# An antibody Fv against ribonuclease K6

The target is ribonuclease K6 from the squirrel monkey, Saimiri sciureus: IPKHLTKARWFEIQHIRPSPLQCNRAMNGINNYTQHCKPQNTFLHDSFQNVAAVCDLLSITCKNGYHNCHQSLKPVNMTDCRLTSGSYPQCRYSTAAQYKLFIIACEPPQKSDPPYNLVPVHLDSIL

The starting design is an antibody Fv: VH: QVQLVQSGAEVKKPGASVKVSCKAFGYTFTKHEMHWVRQAPGQGLEWVGWINGNNGETNYAQKFQGRVTMTRDTSISTAYMELSRLRSDDTAVYYCARPSPGPYMIDIWGQGTMVTVSS VL: DIQMTQSPSSVSASVGDRVTIACRASESIENFLNWYQQRPGKAPQLLIYAADYLHSGVPSRFSGSGSGTDFTLTINSLQPEDFATYYCQQAGKSSRTFGGGTKLEIK

Predicted starting complex, target first:
């Protein structure tokens, strides 16, 4: 997690984009923080508030065995970005639109996070 | 006001079964898990398992696998825990408890149901 | 199931003392650890969740710390109402195992 970012803020930077996008442009916002080309990333086309509301749903087991995951009730538009060529800072990605359910891991908010009961911190899977 | 009300005390003989009920008030039953925790006299807390209030999925502590069954009736907002092949060391107070959907902690407890197993 | 080992099993202390209680998980549970207080004849009450977050209404003399496998509950300046039994509970994995408890008695 980048210096001075909360887990929830880093989730938002990586996974929340309200409008459809092109991966080459959008991935710059992530890769500039990490100084390398992330191999794969999914952007959810919804607000942080709407995605965070999924944390209020019943918890389920995550891929890693923790039980702090929550599945969305409805599919959302999303974009799958996959690295095809290049090295940082010239990362090149394929862009694929999807319409799927998602599963997120949630945790209590850190001091500077919005005052929700839980905030999303990890995108576990898409269905 | 959020509340969990359990069935009354039970006295059972070894080899029998017991079924404890837990009726929920003041919240949407299907939006929460229901946990069961027991405490033998003078002993610590022991997690028995949980049931998903919506879909009925369960997870049991390894110690109770094969002897415990958790069910629910969503039409009356009630969870049940049945423990079979009872033995004297099953004597305990059995609590139902609702976790917060948020921080993954138990914040609401039933009053407890004493189950005594003796001949 | 993850085993939770709590120590000491009991402690005698006086009003005003500082007490620490330890809890160890058999494998990493990150910060998914809760602390509960139980007074005699009562159901347990939540004190701390996610290792170091105070539950609403819990006095600031209670604090939690730790991550991974090793966790501590600290009570600064004990009050008469703090004499009770304290339990840790792991909340990361789908099971929700408790530690064996620590009884805090008045000296």
């Amino acid at each position: 997690i980048p210096k001075h970012l909360t887990k929830a803020r880093w989730f938002e930077i990586q996974h929340i984009r309200p409008s459809p996008l092109q991966c080459n442009r959008a991935m710059n916002g992530i890769n500039n923080y990490t100084q390398h080309c992330k191999p794969q990333n999914t952007f959810l086309h919804d607000s942080f508030q709407n995605v965070a509301a999924v944390c209020d749903l019943l918890s389920i087991t995550c891929k890693n065995g923790y039980h702090n995951c929550h599945q969305s009730l409805k599919p959302v538009n999303m974009t799958d970005c996959r690295l095809t060529s290049g090295s940082y800072p010239q990362c090149r990605y394929s862009t694929a639109a999807q319409y799927k359910l998602f599963i997120i891991a949630c945790e209590p908010p850190q001091k500077s996070d919005p005052p929700y009961n839980l905030v999303p911190v990890h995108l576990d899977s898409i269905l | 006001q959020v509340q969990l009300v359990q069935s009354g005390a039970e006295v059972k003989k070894p080899g029998a079964s017991v079924k404890v009920s837990c009726k929920a008030f003041g919240y949407t039953f299907t939006k929460h898990e229901m946990h069961w925790v027991r405490q033998a006299p003078g002993q610590g807390l022991e997690w028995v398992g949980w049931i998903n209030g919506n879909n009925g999925e369960t997870n049991y502590a390894q110690k109770f696998q094969g002897r415990v069954t958790m069910t629910r009736d969503t039409s009356i907002s009630t969870a049940y825990m049945e423990l079979s092949r009872l033995r004297s060391d099953d004597t305990a107070v059995y609590y139902c408890a609702r976790p917060s959907p948020g921080p993954y902690m138990i914040d609401i407890w039933g009053q407890g149901t004493m189950v005594t197993v003796s001949s | 199931d993850i085993q939770m080992t709590q120590s000491p099993s009991s402690v005698s202390a006086s009003v005003g003392d500082r007490v620490t209680i330890a809890c160890r998980a058999s494998e990493s549970i990150e910060n998914f650890l809760n602390w509960y207080q139980q007074r005699p004849g009562k159901a347990p009450q939540l004190l701390i969740y996610a290792a170091d977050y105070l539950h609403s209404g819990v006095p600031s003399r209670f604090s939690g710390s730790g991550s991974g496998t090793d966790f501590t509950l600290t009570i600064n300046s004990l009050q008469p109402e703090d004499f009770a039994t304290y339990y840790c509970q792991q909340a990361g994995k789908s099971s929700r195992t408790f530690g064996g408890g620590t009884k805090l008695e008045i000296k």

Binder residues carry the label VH or VL for the heavy or light variable domain, and residues without a chain label belong to the target. Numbering runs sequentially along each chain and follows no antibody scheme.

The site consists mostly of loops. The target stretch from Asn64 to Asn68, which includes Tyr66 and His67, faces CDR-L1, CDR-L3 and the heavy-chain loops. Glu107, Pro108 and Pro109 lie toward CDR-L1 and CDR-L2, while Ser59, His70 and Leu118 meet CDR-H3.

Every structure here, and every gain, loss or tie, is computed rather than measured. Each variant is built from and compared with the working design, meaning the best design so far.

## CDR-L1 beside Tyr66

When VL Phe32 to Tyr is introduced into the starting design, predicted binding probably declines. The phenylalanine rests against Tyr66, Asn68 and Glu107. Tyrosine adds only a hydroxyl, which could be costly if it finds neither room nor a hydrogen-bond partner. That remains a guess, because the variant cannot be placed reliably on the target. Phenylalanine stays.

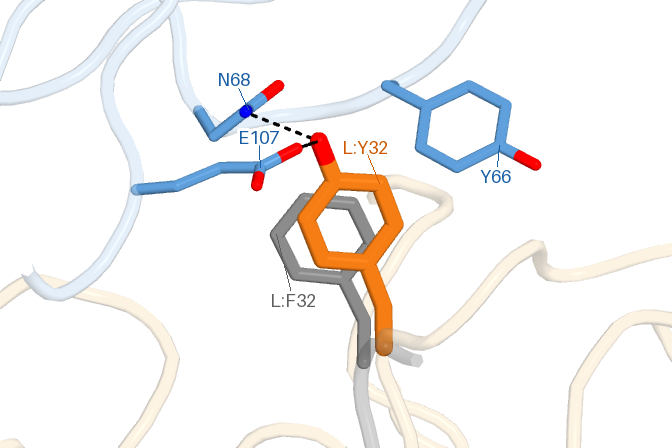
VL Phe32 to Tyr near Tyr66, Asn68 and Glu107, with the old side chain in gray, the new one in orange and target residues in blue. Dashes in these pictures mark polar contacts in a single prediction; the text follows the consensus of the predictions, so the two can differ.

## CDR-H3 near Leu118

VH Pro103 to Ile probably weakens predicted binding. The proline only grazes Leu118, and the isoleucine variant yields no dependable model of the complex. Proline restricts the backbone, so its value may lie in shaping CDR-H3 more than in touching the target. The edit is dropped.

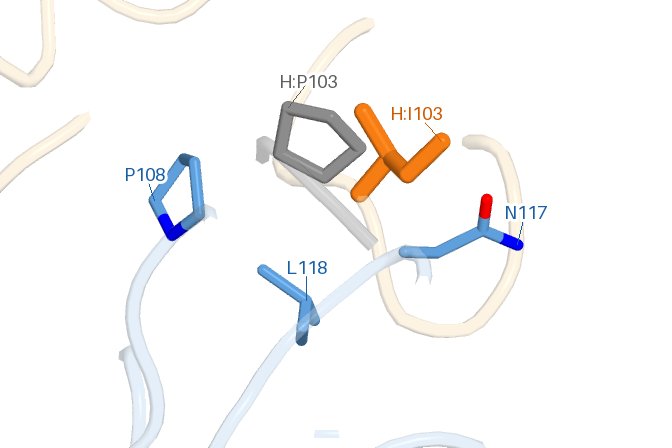
VH Pro103 to Ile, with target Pro108, Asn117 and Leu118.

Setting VH Pro103 to Arg against the working design, the predicted advantage goes to the working design. Again a light touch on Leu118 gives way to an uncertain binding geometry. Neither a branched hydrophobic residue nor a long cation appears to substitute well, which fits a structural role for the proline, and it is retained.

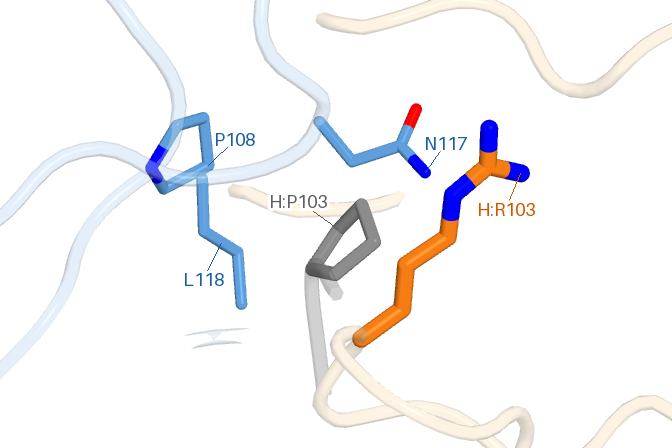
VH Pro103 to Arg, with target Pro108, Asn117 and Leu118.

## CDR-L3 along Asn64 to His67

All told, the VL Lys93 to Gly variant is predicted to bind more weakly. The lysine lies against Tyr66 and hydrogen bonds to the backbone of Asn64. Glycine has no side chain for either job and may also loosen the loop, although the variant's model is too uncertain to show what happens. The starting design remains the working design.

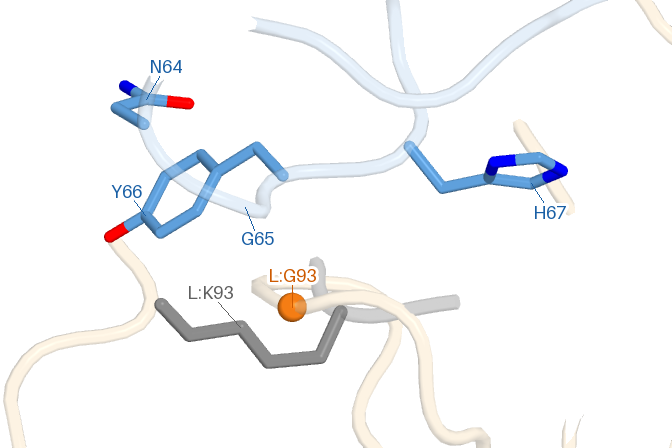
VL Lys93 to Gly, with target Asn64, Gly65, Tyr66 and His67.

## The light chain around Glu107 and Pro108

When introduced into this binder, VL Ala50 to Trp greatly improves predicted binding. This CDR-L2 alanine reaches only Pro108, whereas tryptophan covers both Pro108 and Glu107. Aromatic faces pair well with proline rings, and the broad indole plausibly buries surface that a methyl group leaves open. VL Phe32 loses its contact with Glu107, and VL Arg96 its packing against His67, but the gain evidently outweighs this. VL Trp50 joins the working design.

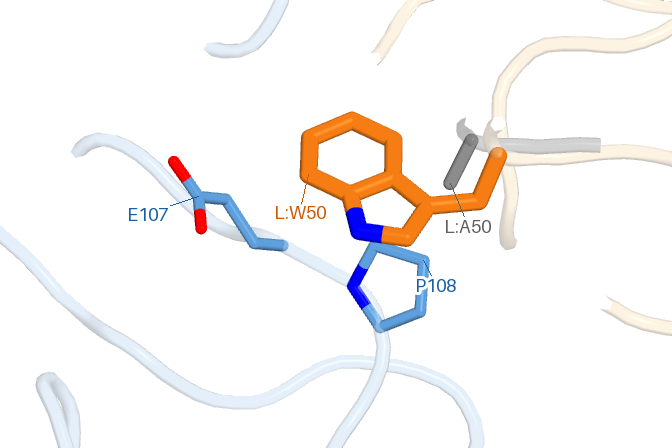
VL Ala50 to Trp, with target Glu107 and Pro108.

VL Glu30 to Arg slightly improves predicted binding. The CDR-L1 glutamate leans on Tyr66 but puts its negative charge near Glu107. Arginine keeps the Tyr66 contact and forms a salt bridge with Glu107, while bringing its own charge close to the positive Lys7. Relieving one repulsion and introducing another may be why the gain is small. VL Arg30 is adopted.

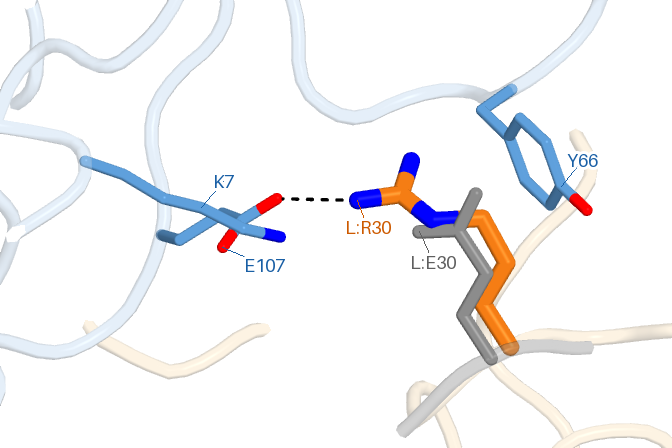
VL Glu30 to Arg, with target Lys7, Tyr66 and Glu107.

## CDR-L3 against Tyr66

Comparing VL Lys93 to Leu with the working design gives the working design a slight predicted edge. In the current model the lysine lies along Tyr66, while leucine only brushes Gly65 and His67. Elsewhere, VH Glu33 loses its hydrogen bond to His67 and VH Tyr104 gains contact with Cys106. Together with the glycine result, this suggests that a long, unbranched side chain suits the surface of Tyr66. Lysine stays.

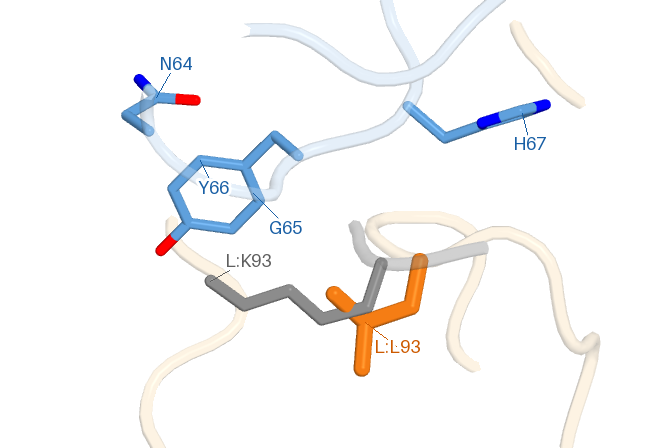
VL Lys93 to Leu, with target Asn64, Gly65, Tyr66 and His67.

## CDR-L2 at Pro108 and Pro109

Overall, the VL Tyr53 to Arg variant is predicted to bind more strongly. The tyrosine sits against Pro108 and hydrogen bonds to the backbone of Pro109. Arginine, a good donor to backbone carbonyls, keeps the hydrogen bond but gives up the packing, and the framework residue VL Tyr49 also loses contact with Pro108. Since no new contact appears, the contacts do not explain the gain. VL Arg53 enters the working design.

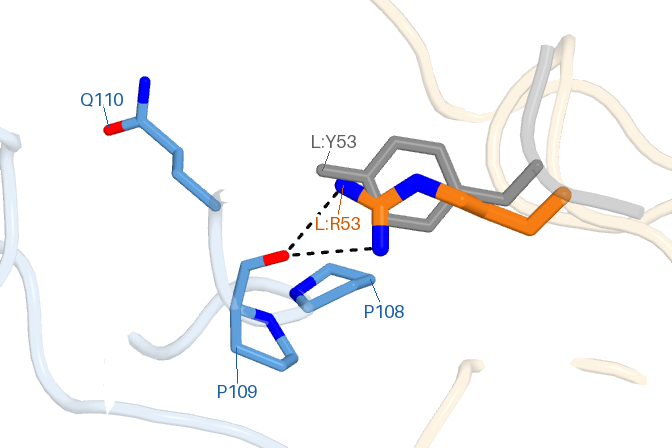
VL Tyr53 to Arg, with target Pro108, Pro109 and Gln110.

## CDR-L3 and CDR-H3 around Ser59 and His67

When VL Arg96 to Phe is introduced into the working design, predicted binding holds steady. At this stage the CDR-L3 arginine only skims Ser59 and His67, and phenylalanine skims just His67. Around it, VH Glu33 gains a hydrogen bond to Ser59, VH Pro101 meets Asp56 and VH Pro103 meets Ser59. Meanwhile, packing is lost between VH Tyr104 and His70 and between VL Ser94 and His67. These shifts seem to cancel, and the variant is set aside.

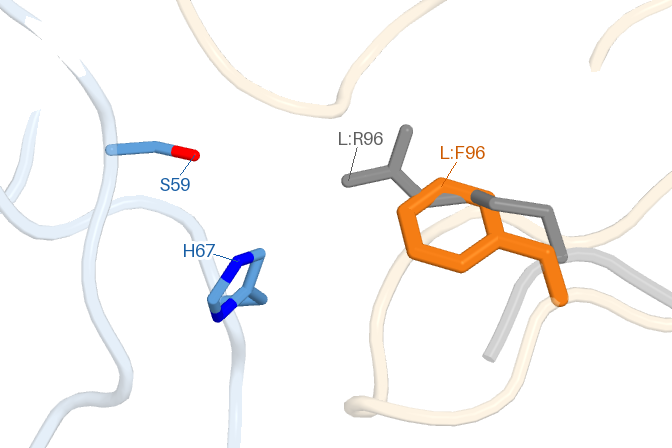
VL Arg96 to Phe, with target Ser59 and His67.

VH Met105 to Ala has essentially no effect on predicted binding. Neither residue makes a lasting contact with the target from this CDR-H3 position, which probably explains the tolerance. The changes are indirect: VL Lys93 regains its hydrogen bond to the Asn64 backbone, and VL Arg96 settles against His67 as VL Ser94 leaves it. The working design keeps methionine.

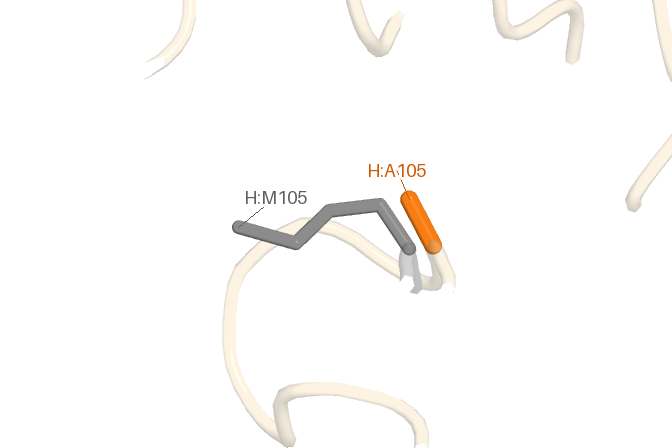
VH Met105 to Ala, with no target residue close enough to be drawn.

With VL Ser95 to Pro and VL Arg96 to Phe set together against the working design, the predicted advantage goes to the variant. Neither serine nor proline at VL position 95 engages the target steadily. VL Phe96, however, now packs against His67, which the arginine only skimmed, while VL Ser94 loses its contact there.

Phenylalanine alone gave a tie, so the proline appears to matter, perhaps by holding CDR-L3 in a shape that presents the ring to the histidine. Proline is not tested alone, so we cannot tell whether it needs its neighbor. Both edits are kept.

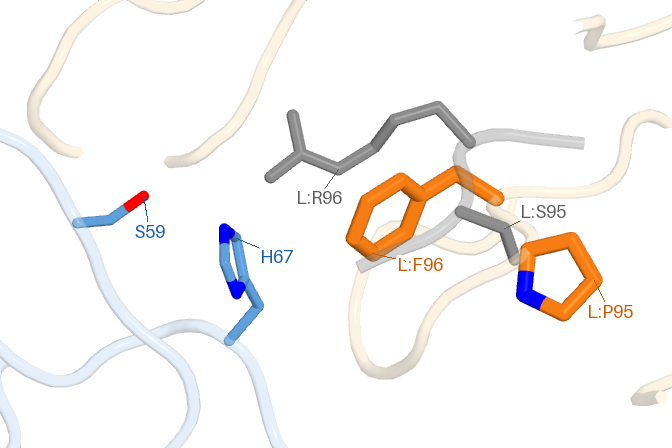
VL Ser95 to Pro and VL Arg96 to Phe, with target Ser59 and His67.

## The heavy chain near Leu58 and Leu118

Introduced into this binder, VH His32 to Ile leaves predicted binding about the same. Both side chains sit at the margin of the interface in CDR-H1, scarcely reaching Leu58, so the more hydrophobic one probably has little to bury. The neighboring VH Glu33 loses its hydrogen bond to His67 without an evident net cost. Histidine stays.

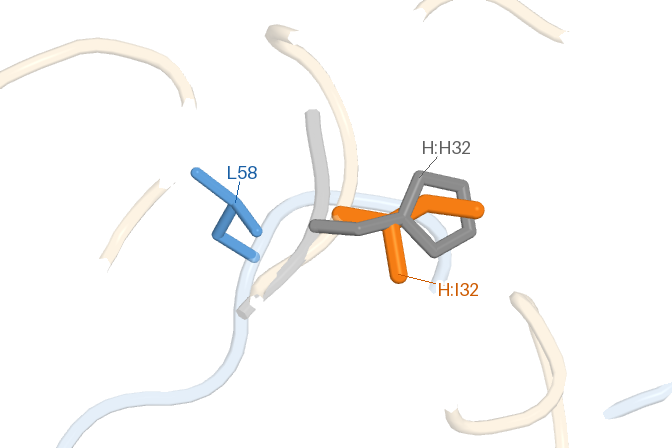
VH His32 to Ile, with target Leu58.

On balance, the variant combining VH Gly102 to Leu and VH Tyr104 to Met is predicted to bind no differently. Leucine packs against Asn117 and Leu118, which the glycine hardly reaches. Methionine lies against Pro108, giving up the tyrosine's packing with Asn68 and Leu118 and its hydrogen bonds to His70 and the Asn68 backbone. VH Glu33 also gains packing with His67, and the VL Ser28 backbone loses its hydrogen bond to Tyr66. New nonpolar contact may offset lost polar contact, but the effects of the two edits cannot be separated. Neither is kept.

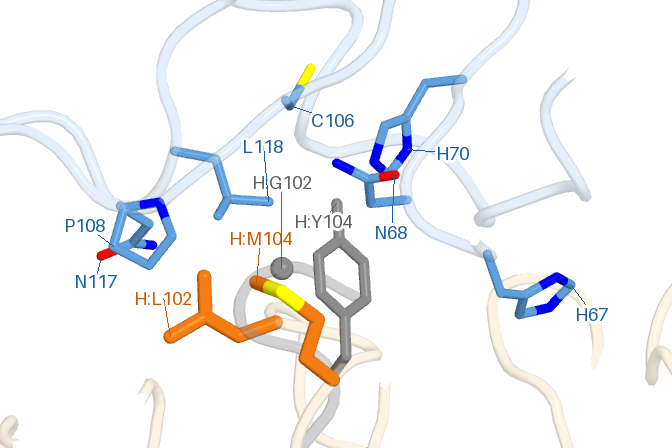
VH Gly102 to Leu and VH Tyr104 to Met, with target residues including Asn68, His70, Pro108, Asn117 and Leu118.

## CDR-L1 and CDR-L3 around Tyr66

When VL Arg30 to Asp is made in the working design, predicted binding is about unchanged. Aspartate makes only glancing contact with Tyr66, and both the salt bridge to Glu107 and the repulsion from Lys7 disappear. VH Tyr104 trades its contacts with Asn68 and His70 for hydrogen bonds to Ser59 and the His67 backbone, and VH Pro103 meets Pro108.

The salt bridge therefore looks dispensable. One reading that fits glutamate, arginine and aspartate is that this position mainly needs to keep negative charge away from Glu107, which the shorter aspartate may manage. Arginine is retained.

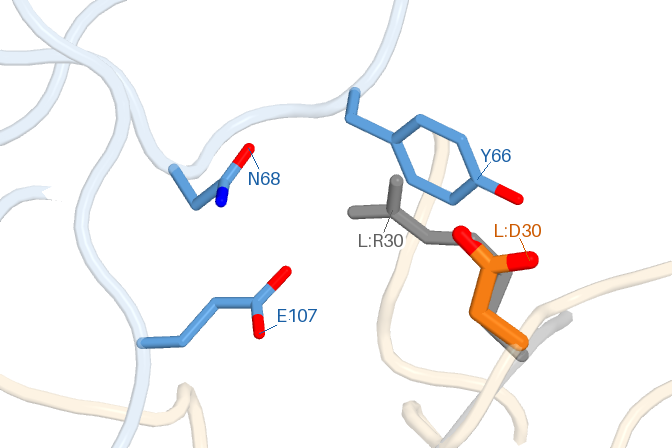
VL Arg30 to Asp, with target Tyr66, Asn68 and Glu107.

VL Gly92 to Tyr greatly weakens predicted binding. This CDR-L3 glycine forms a backbone-to-backbone hydrogen bond with His67. Tyrosine loses that bond, although it packs against Tyr66 and hydrogen bonds to it. The heavy-chain contacts shift too: VH Glu33 meets His67, the VH Gly102 backbone bonds to Ser59 and VH Pro103 meets Asn117, while VH Tyr104 loses its hold on Asn68 and His70.

Those VH Tyr104 contacts also vanish in the VL Asp30 variant without a net penalty, so the likelier cause is local. Glycine seems to allow a close approach of the two backbones that a bulky side chain prevents. The edit is dropped.

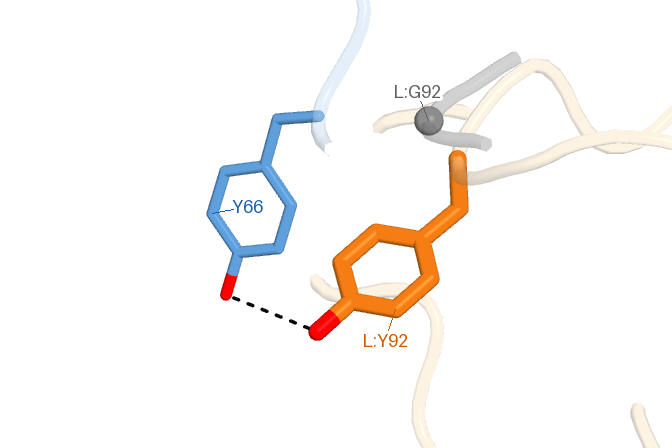
VL Gly92 to Tyr, with target Tyr66.

## The whole interface

The best design overall is this Fv: VH: QVQLVQSGAEVKKPGASVKVSCKAFGYTFTKHEMHWVRQAPGQGLEWVGWINGNNGETNYAQKFQGRVTMTRDTSISTAYMELSRLRSDDTAVYYCARPSPGPYMIDIWGQGTMVTVSS VL: DIQMTQSPSSVSASVGDRVTIACRASESIRNFLNWYQQRPGKAPQLLIYWADRLHSGVPSRFSGSGSGTDFTLTINSLQPEDFATYYCQQAGKSPFTFGGGTKLEIK

It carries VL Glu30 to Arg, VL Ala50 to Trp, VL Tyr53 to Arg, VL Ser95 to Pro and VL Arg96 to Phe, with VH unchanged. It is predicted to bind far better than the starting design, and its interface is modelled with confidence.

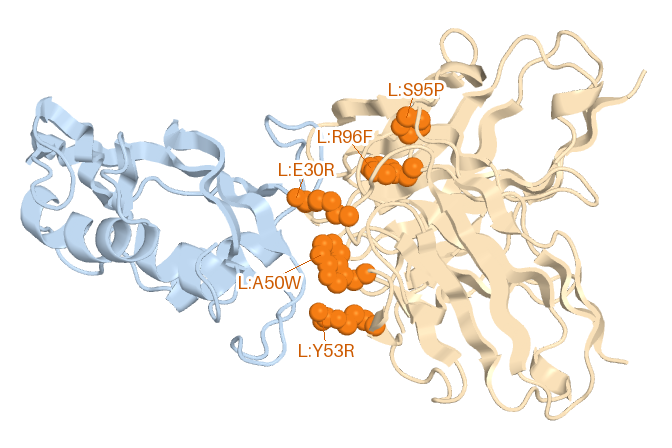
The final complex, with the target in pale blue, the binder in pale orange and the side chains that differ from the start as orange spheres.

## What this target wants from a binder

Along Glu107 to Pro109, the predictions favor a broad aromatic side chain at VL position 50, where tryptophan gives the largest gain. They also favor arginine over tyrosine at VL position 53, for reasons the contacts leave open. VL position 30 is more permissive, with arginine slightly ahead of glutamate and about level with aspartate.

Along Asn64 to Asn68, they favor a close fit: glycine at VL position 92 for the backbone bond to His67, the long lysine at VL position 93 against Tyr66, and probably phenylalanine over tyrosine at VL position 32. VL Pro95 with VL Phe96 is favored as a pair and brings an aromatic ring to His67.

On the heavy side, VH Glu33 bonds to Ser59 and His67, VH Trp50 lies against His67, and VH Tyr104 spans Asn68, His70 and Leu118, though none of these is tested by a single edit. The edits at VH positions 32 and 105, which have little or no target contact, make little predicted difference. The changes to avoid, by these predictions, are adding bulk at VL Gly92 above all, stripping the side chain from VL Lys93, and replacing VH Pro103, which appears to matter despite hardly touching the target.